User: My target is Endonuclease V from an unclassified Pseudanabaena: MIFAVDVDYRSGKAVAAGIVFHDWEAHTPDSTFITQTDQVAEYQPGEFYKREMPIILLLLEKLPQLPKIIVIDGYVYLDRYQKAGLGYHLYNALNAQAAVIGVAKSRFKDIPTEAEVFRSDSHRPLYVTAIGIEESEARDLIKKMHGNHRLPTMLKAVDRLCRDSLLIPNPSL
My starting nanobody is: QVQLVESGGGLVQAGGSLRLSCAASGFTLRPILAAWYRQAPGKEREWVAAINLLQGDTKYADSVKGRFTISRDNAKNTVYLQMNSLKPEDTAVYYCYVLSVDRYWGQGTQVTVSA

This is the structural model for those sequences.
Amino acid sequence: MIFAVDVDYRSGKAVAAGIVFHDWEAHTPDSTFITQTDQVAEYQPGEFYKREMPIILLLLEKLPQLPKIIVIDGYVYLDRYQKAGLGYHLYNALNAQAAVIGVAKSRFKDIPTEAEVFRSDSHRPLYVTAIGIEESEARDLIKKMHGNHRLPTMLKAVDRLCRDSLLIPNPSL
Amino acid sequence: QVQLVESGGGLVQAGGSLRLSCAASGFTLRPILAAWYRQAPGKEREWVAAINLLQGDTKYADSVKGRFTISRDNAKNTVYLQMNSLKPEDTAVYYCYVLSVDRYWGQGTQVTVSA
């Protein structure tokens, strides 16, 4: 079981969406989940994980079991010295029971070139970091995911679901 | 090519009922979410109801709770909005929205509720 997540913010609220799939080449999710919270920590530079991790943990509680692999929008490691990112903190919060793959769209300072993954004919890489699974294996899995674009079909789907979740839980825009 | 075909709109007296349908076709990636929106003249488009097409969970705007019911028939790739106890304030163009990986909108169907 693979679980891809994304988080979005609006006026004092956080929304998280998740997609379950079992085949890395899947083009349709098996199930989807959405949650929101009014309890959002203030943004602190360098401590962004304190805003995202609590709602990701709430989202994981909706699952019948812990996924084998969690895919996040962001980093496990922030540099070549393995400075902890959101993915590292999530892995530790789950007592190392689930592997975490971070897929970022933008280069964070000092990310090694080995993290770069080029998909299809895109000239802009994704940046892939991982813990609980070999990073080279994680890069290969992200590269083979369904889709002929820079962003895999399943990761685009969870992003869209997250951004459009305003449609479901709350009429205030 | 994806097509959303809306039907069931029209003129009805207050207290009456209408059932809107949104028939979806041409999807290569299975739809995961459907919703209904509405837009009254001079107003912004507002969300009415949503359904998770994989699991069946539903949500409603406060203004329609208890009066409207969203449902699906996955075999027919069709989403419905049953509208009961209609009020003049429900007068609007109703739009079907479907998400797969991309977003799709119907053309809208007019619902007019006379006093």
Where does it sit?

Expert: CDR1 and CDR2 meet a target loop and strand spanning H27 to T32. CDR3 lies against a helix carrying target K156, R160, L161 and D164. Numbering is sequential along each chain, without an antibody scheme. All structures and binding outcomes here are computed, not measured.

User: Do L29Y, R30K and K59R make this binder stickier?

Expert: Yes, it is predicted to be stickier, and becomes the incumbent on which the next trial builds. In CDR1, Y29 keeps the contact with target H27 and also reaches H146, while K30 stays against target T28. In CDR2, position 59 goes from grazing target I168 to resting on L166. The pose and framework contacts also shift, so no single substitution earns the credit.

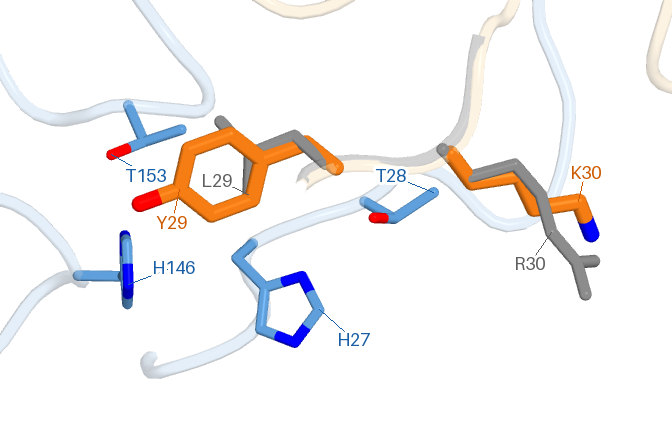
L29Y and R30K near target H27, T28 and H146, with old side chains gray, new ones orange and target residues blue. These views use one predicted model apiece and draw its polar contacts as dashes; the text goes by what most predictions agree on, which may be fewer bonds.

User: In the model, does L54I tighten or loosen the complex?

Expert: It loosens the modelled complex greatly. L54 in CDR2 lies against target P29 and S31, and the isoleucine variant cannot be placed reliably. Both side chains are hydrophobic, so branching nearer the backbone may be the problem.

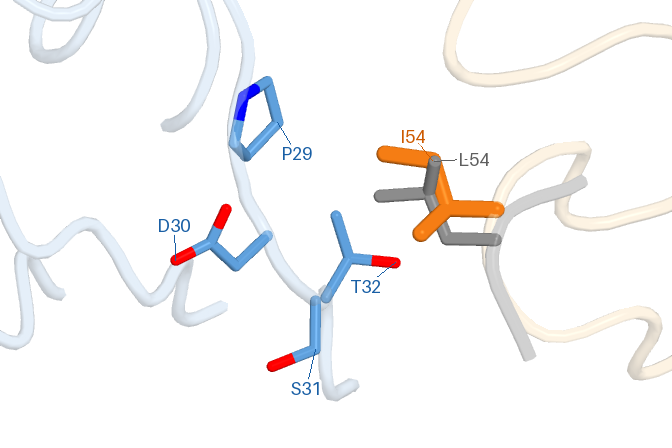
L54I beside target P29 to T32.

User: Would ordering D102V give me a better binder?

Expert: No, a much worse one is predicted. D102 in CDR3 forms salt bridges with target K156 and R160. Valine cannot pair with these positive charges, which may explain why no dependable pose emerges.

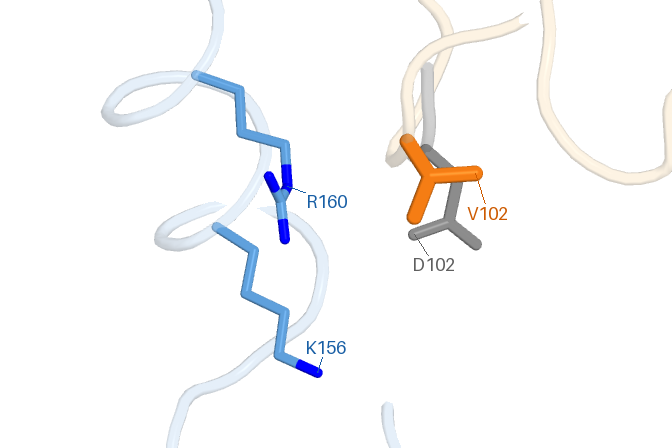
D102V beside target K156 and R160.

User: Do I32T and Y97N improve or worsen binding?

Expert: They worsen predicted binding sharply. I32 in CDR1 touches target P29 and T32, and Y97 in CDR3 hydrogen-bonds to target D164. Smaller polar replacements plausibly sacrifice packing and reach, but their placement is uncertain and their effects are inseparable.

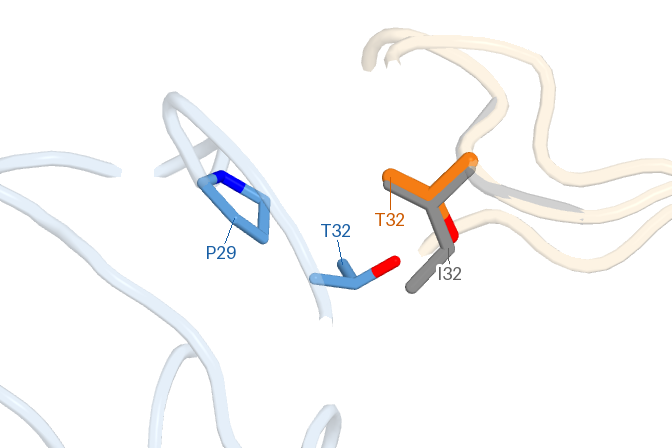
I32T overlaid on the earlier pose, near target P29 and T32.

User: Would I32G with L33A hurt how this binder sticks?

Expert: Yes, the pair is predicted to hurt badly. Glycine removes the side chain lying on target P29 and T32, while alanine shortens a CDR1 neighbour that only brushes target L161 and D164. Lost packing or a floppier loop could explain the unsettled pose.

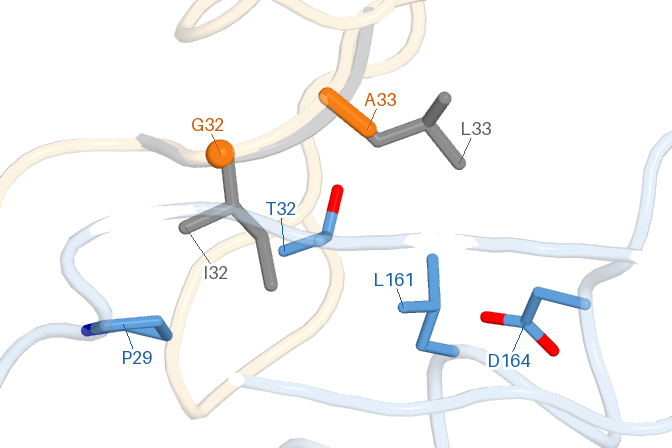
I32G and L33A overlaid on the earlier pose, near target P29, T32, L161 and D164.

User: If I introduce Y29N, V101E and D102L, what happens to binding?

Expert: Predicted binding decreases steeply. The binder gives up the ring against target H27 and H146, a CDR3 valine against target T153 and K156, and the charge paired with target K156 and R160. No trustworthy pose results, and any of these losses could contribute.

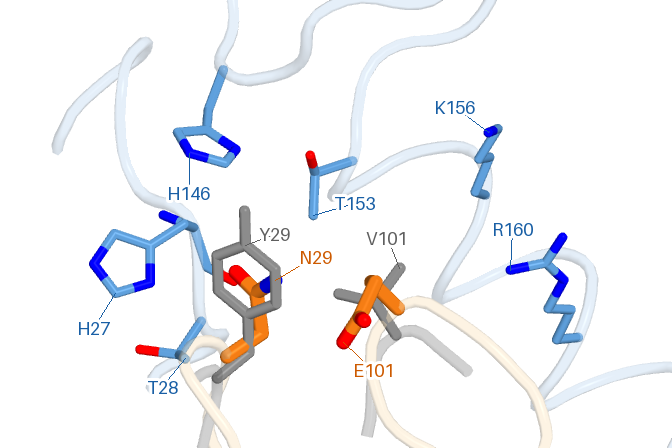
Y29N and V101E near target H27, H146, T153, K156 and R160.

User: Does I32F make this binder stickier?

Expert: Yes, stickier in the prediction, so it joins the incumbent. Phenylalanine keeps the contacts with target P29 and T32 and extends to A157, probably filling space between the strand and helix. Binder Y29 gains a hydrogen bond to target H146. Some contacts disappear, including the salt bridge from binder D102 to target K156, which therefore seems dispensable.

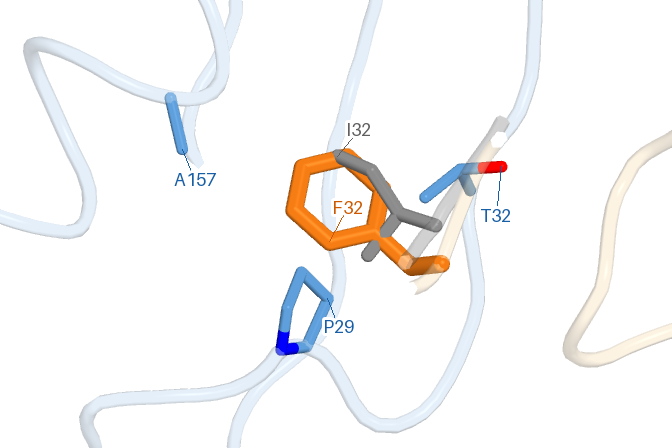
I32F among target P29, T32 and A157.

User: Do L54M, L99Y and R103D tighten or loosen the complex?

Expert: They loosen the modelled complex considerably. M54 adds contacts with target D30 and T32. In CDR3, Y99 trades target L161 for A157, and D103 pairs with target R160 where arginine pairs with D164. The binder shifts, and Y29 loses target H146. Reversing the charge beside R160 looks sensible, but the new contacts apparently fail to repay the losses.

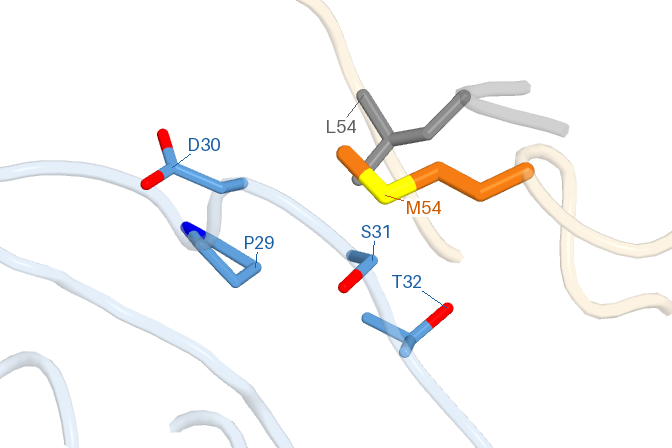
L54M beside target P29 to T32.

User: Would ordering L54I with V101A give me a better binder?

Expert: No, the model expects a worse one. I54 retains target P29 and S31 and adds D30. A101 only skims target T153, and the backbone hydrogen bond to target R160 is gone. This trial alone cannot divide the blame.

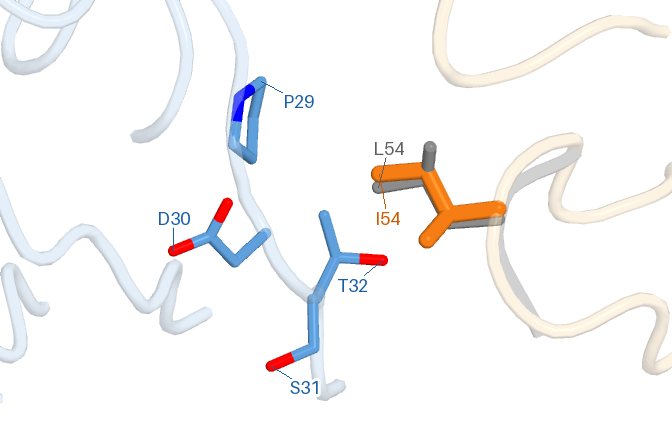
L54I near target P29, D30, S31 and T32.

User: Does L54I alone improve or worsen binding in this incumbent?

Expert: It worsens predicted binding, so the previous loss need not come from V101A. The pose shifts, and I54 again adds target D30 to leucine's contacts. Those contacts do not explain the decline, though leucine is preferred in both backgrounds.

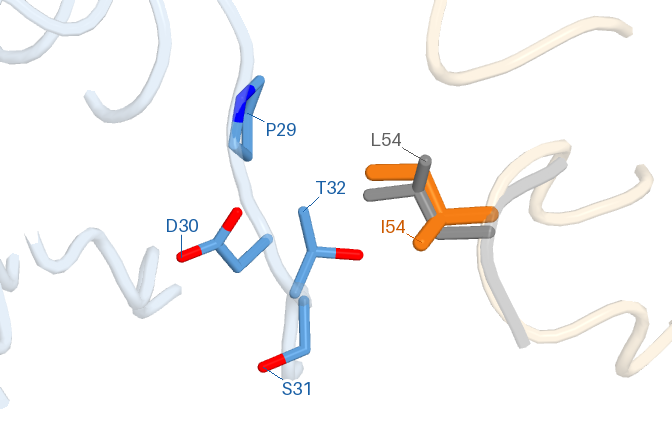
L54I alongside target P29 to T32.

User: Would L33H with V101A hurt how this binder sticks?

Expert: No, the pair is predicted to help, and both enter the incumbent. H33 settles against target L161, which leucine hardly reaches. A101 gives up target T153 but this time keeps the backbone hydrogen bond to R160. The pose shifts, bringing framework W105 onto target L173. Closer packing at L161 may be the benefit, but L33H is not tested alone.

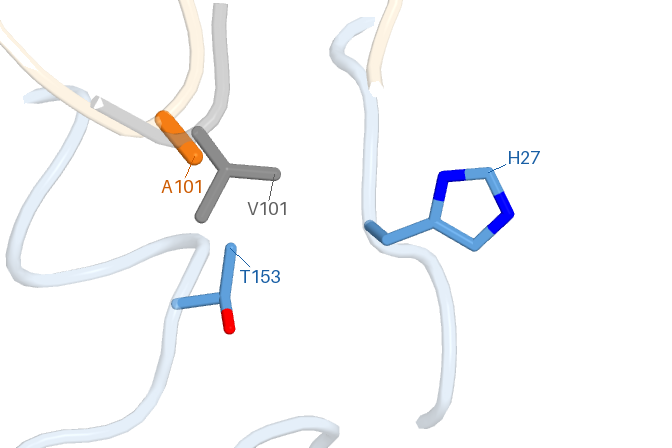
V101A with target H27 and T153.

User: Suppose I introduce F32N and N52I. What happens to binding?

Expert: Computed binding falls a long way. The binder loses the ring spanning target P29, T32 and A157, and the CDR2 amide that hydrogen-bonds to target T32. The variant has no convincing placement, perhaps because polarity is now mismatched at both positions.

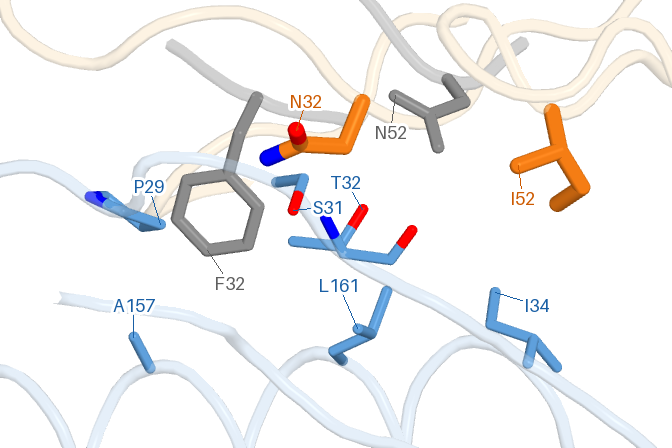
F32N and N52I near target P29, T32 and A157.

User: Do L54E and R103S make this binder stickier?

Expert: No, it is predicted to be far less sticky. Glutamate puts a charge where leucine meets target P29 and S31, close to acidic D30. Serine cannot reproduce arginine's salt bridge to target D164. Either could be costly, but the pose is too uncertain to tell.

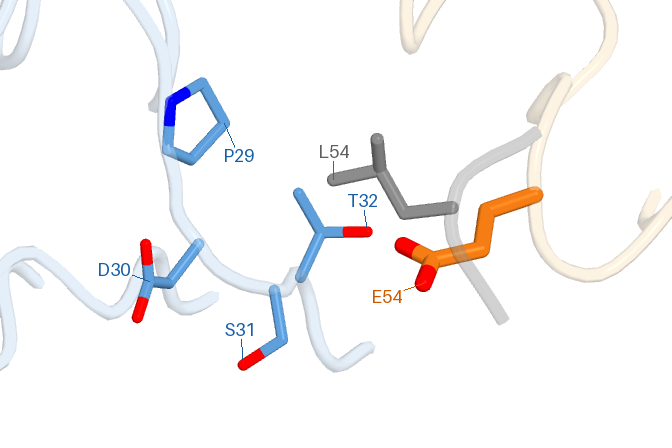
L54E beside target P29 to T32.

User: Do F32V, L99F and R103W tighten or loosen the complex?

Expert: They loosen it severely in the model. Valine probably falls short of target A157, phenylalanine may crowd leucine's place against target R160 and L161, and tryptophan has no charge for target D164. Without a reliable pose, these remain inferences.

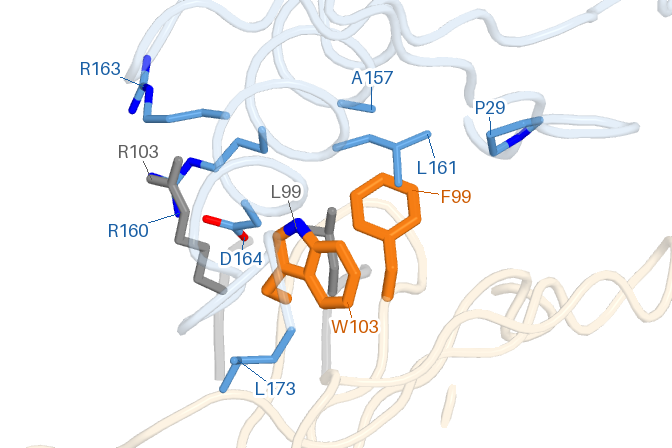
R103W and L99F near target R160, L161 and D164.

User: Would ordering K30V, F32L and L99H give me a better binder?

Expert: No, a far worse one is expected. The substitutions shorten the side chain on target T28, remove the ring reaching target A157, and bring a polar ring to leucine's spot on target R160 and L161. The new contacts are unresolved, as is each substitution's share.

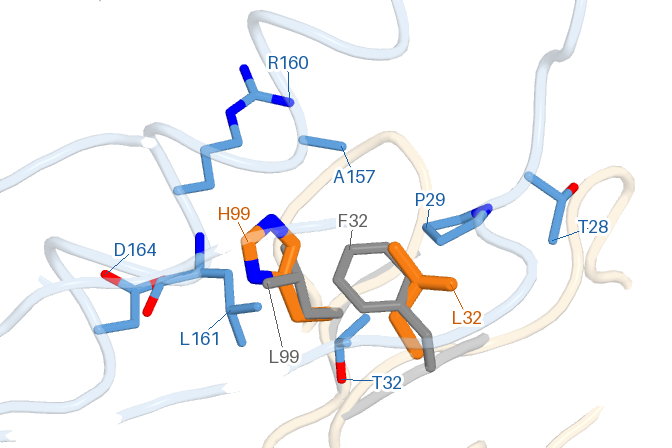
F32L and L99H overlaid on the earlier pose, near target P29, A157, R160 and L161.

User: Can you tell me whether Y29R with L99F improves or worsens binding?

Expert: It greatly worsens predicted binding. Arginine replaces a tyrosine that leans on target H27 and hydrogen-bonds to H146, while phenylalanine adds bulk by target R160 and L161. No firm pose emerges. Every L99 replacement fares badly, but always alongside other substitutions.

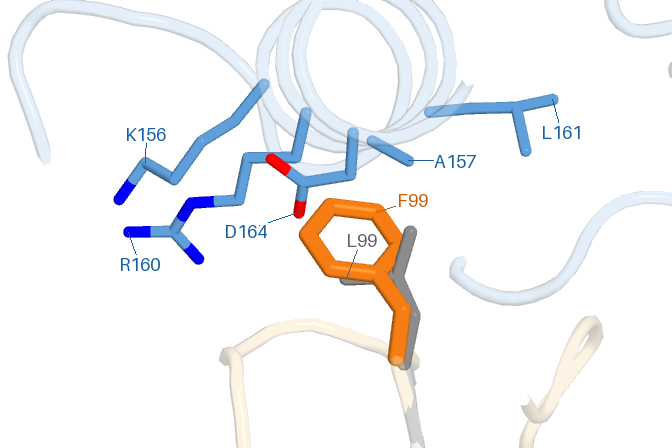
L99F overlaid on the earlier pose, near target A157, R160 and L161.

User: Would N52G hurt how this binder sticks?

Expert: Yes, it is predicted to hurt a great deal. N52 hydrogen-bonds to target T32, including its backbone, whereas glycine scarcely reaches that residue. As the only substitution, it suggests those bonds matter, though added flexibility may contribute.

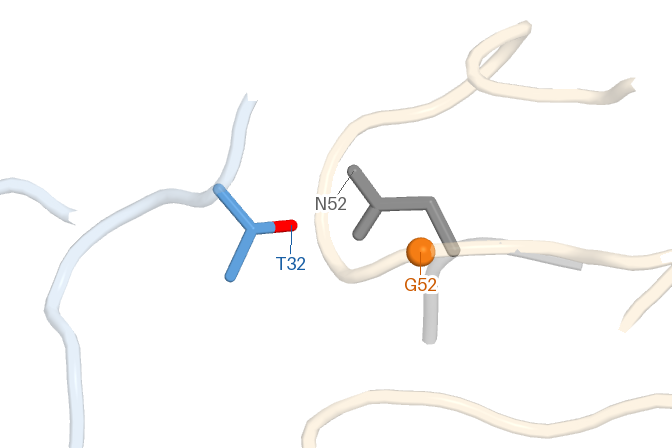
N52G beside target T32.

User: Which design comes out best?

Expert: The one carrying L29Y, R30K, I32F, L33H, K59R and V101A. It is predicted to bind far better than the start, with moderate confidence in its interface.

Its sequence is: QVQLVESGGGLVQAGGSLRLSCAASGFTYKPFHAAWYRQAPGKEREWVAAINLLQGDTRYADSVKGRFTISRDNAKNTVYLQMNSLKPEDTAVYYCYVLSADRYWGQGTQVTVSA

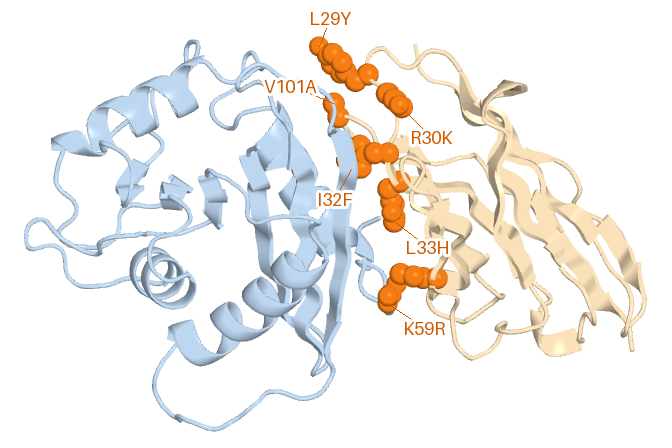
The final complex, with the target pale blue, the binder pale orange and side chains that differ from the start as orange spheres.

User: What does this target want from a binder?

Expert: The predictions favor a binder that holds the loop, strand and helix together. Single substitutions give the clearest support: aromatic F32 spanning target P29, T32 and A157, the N52 amide bonding to target T32, L54 against target P29 and S31, and acidic D102 facing target R160.

Combined substitutions lend weaker support to aromatic Y29 at target H27 and H146, H33 and aliphatic L99 at target L161, and hydrogen-bonding Y97 and positive R103 at target D164. Binder position 101 can be small, since its bond to target R160 uses the backbone.

The predictions argue against isoleucine at binder position 54 and against stripping the polar groups from 52 or 102. More tentatively, they disfavor shrinking 32, putting a ring at 99 or removing the positive charge at 103.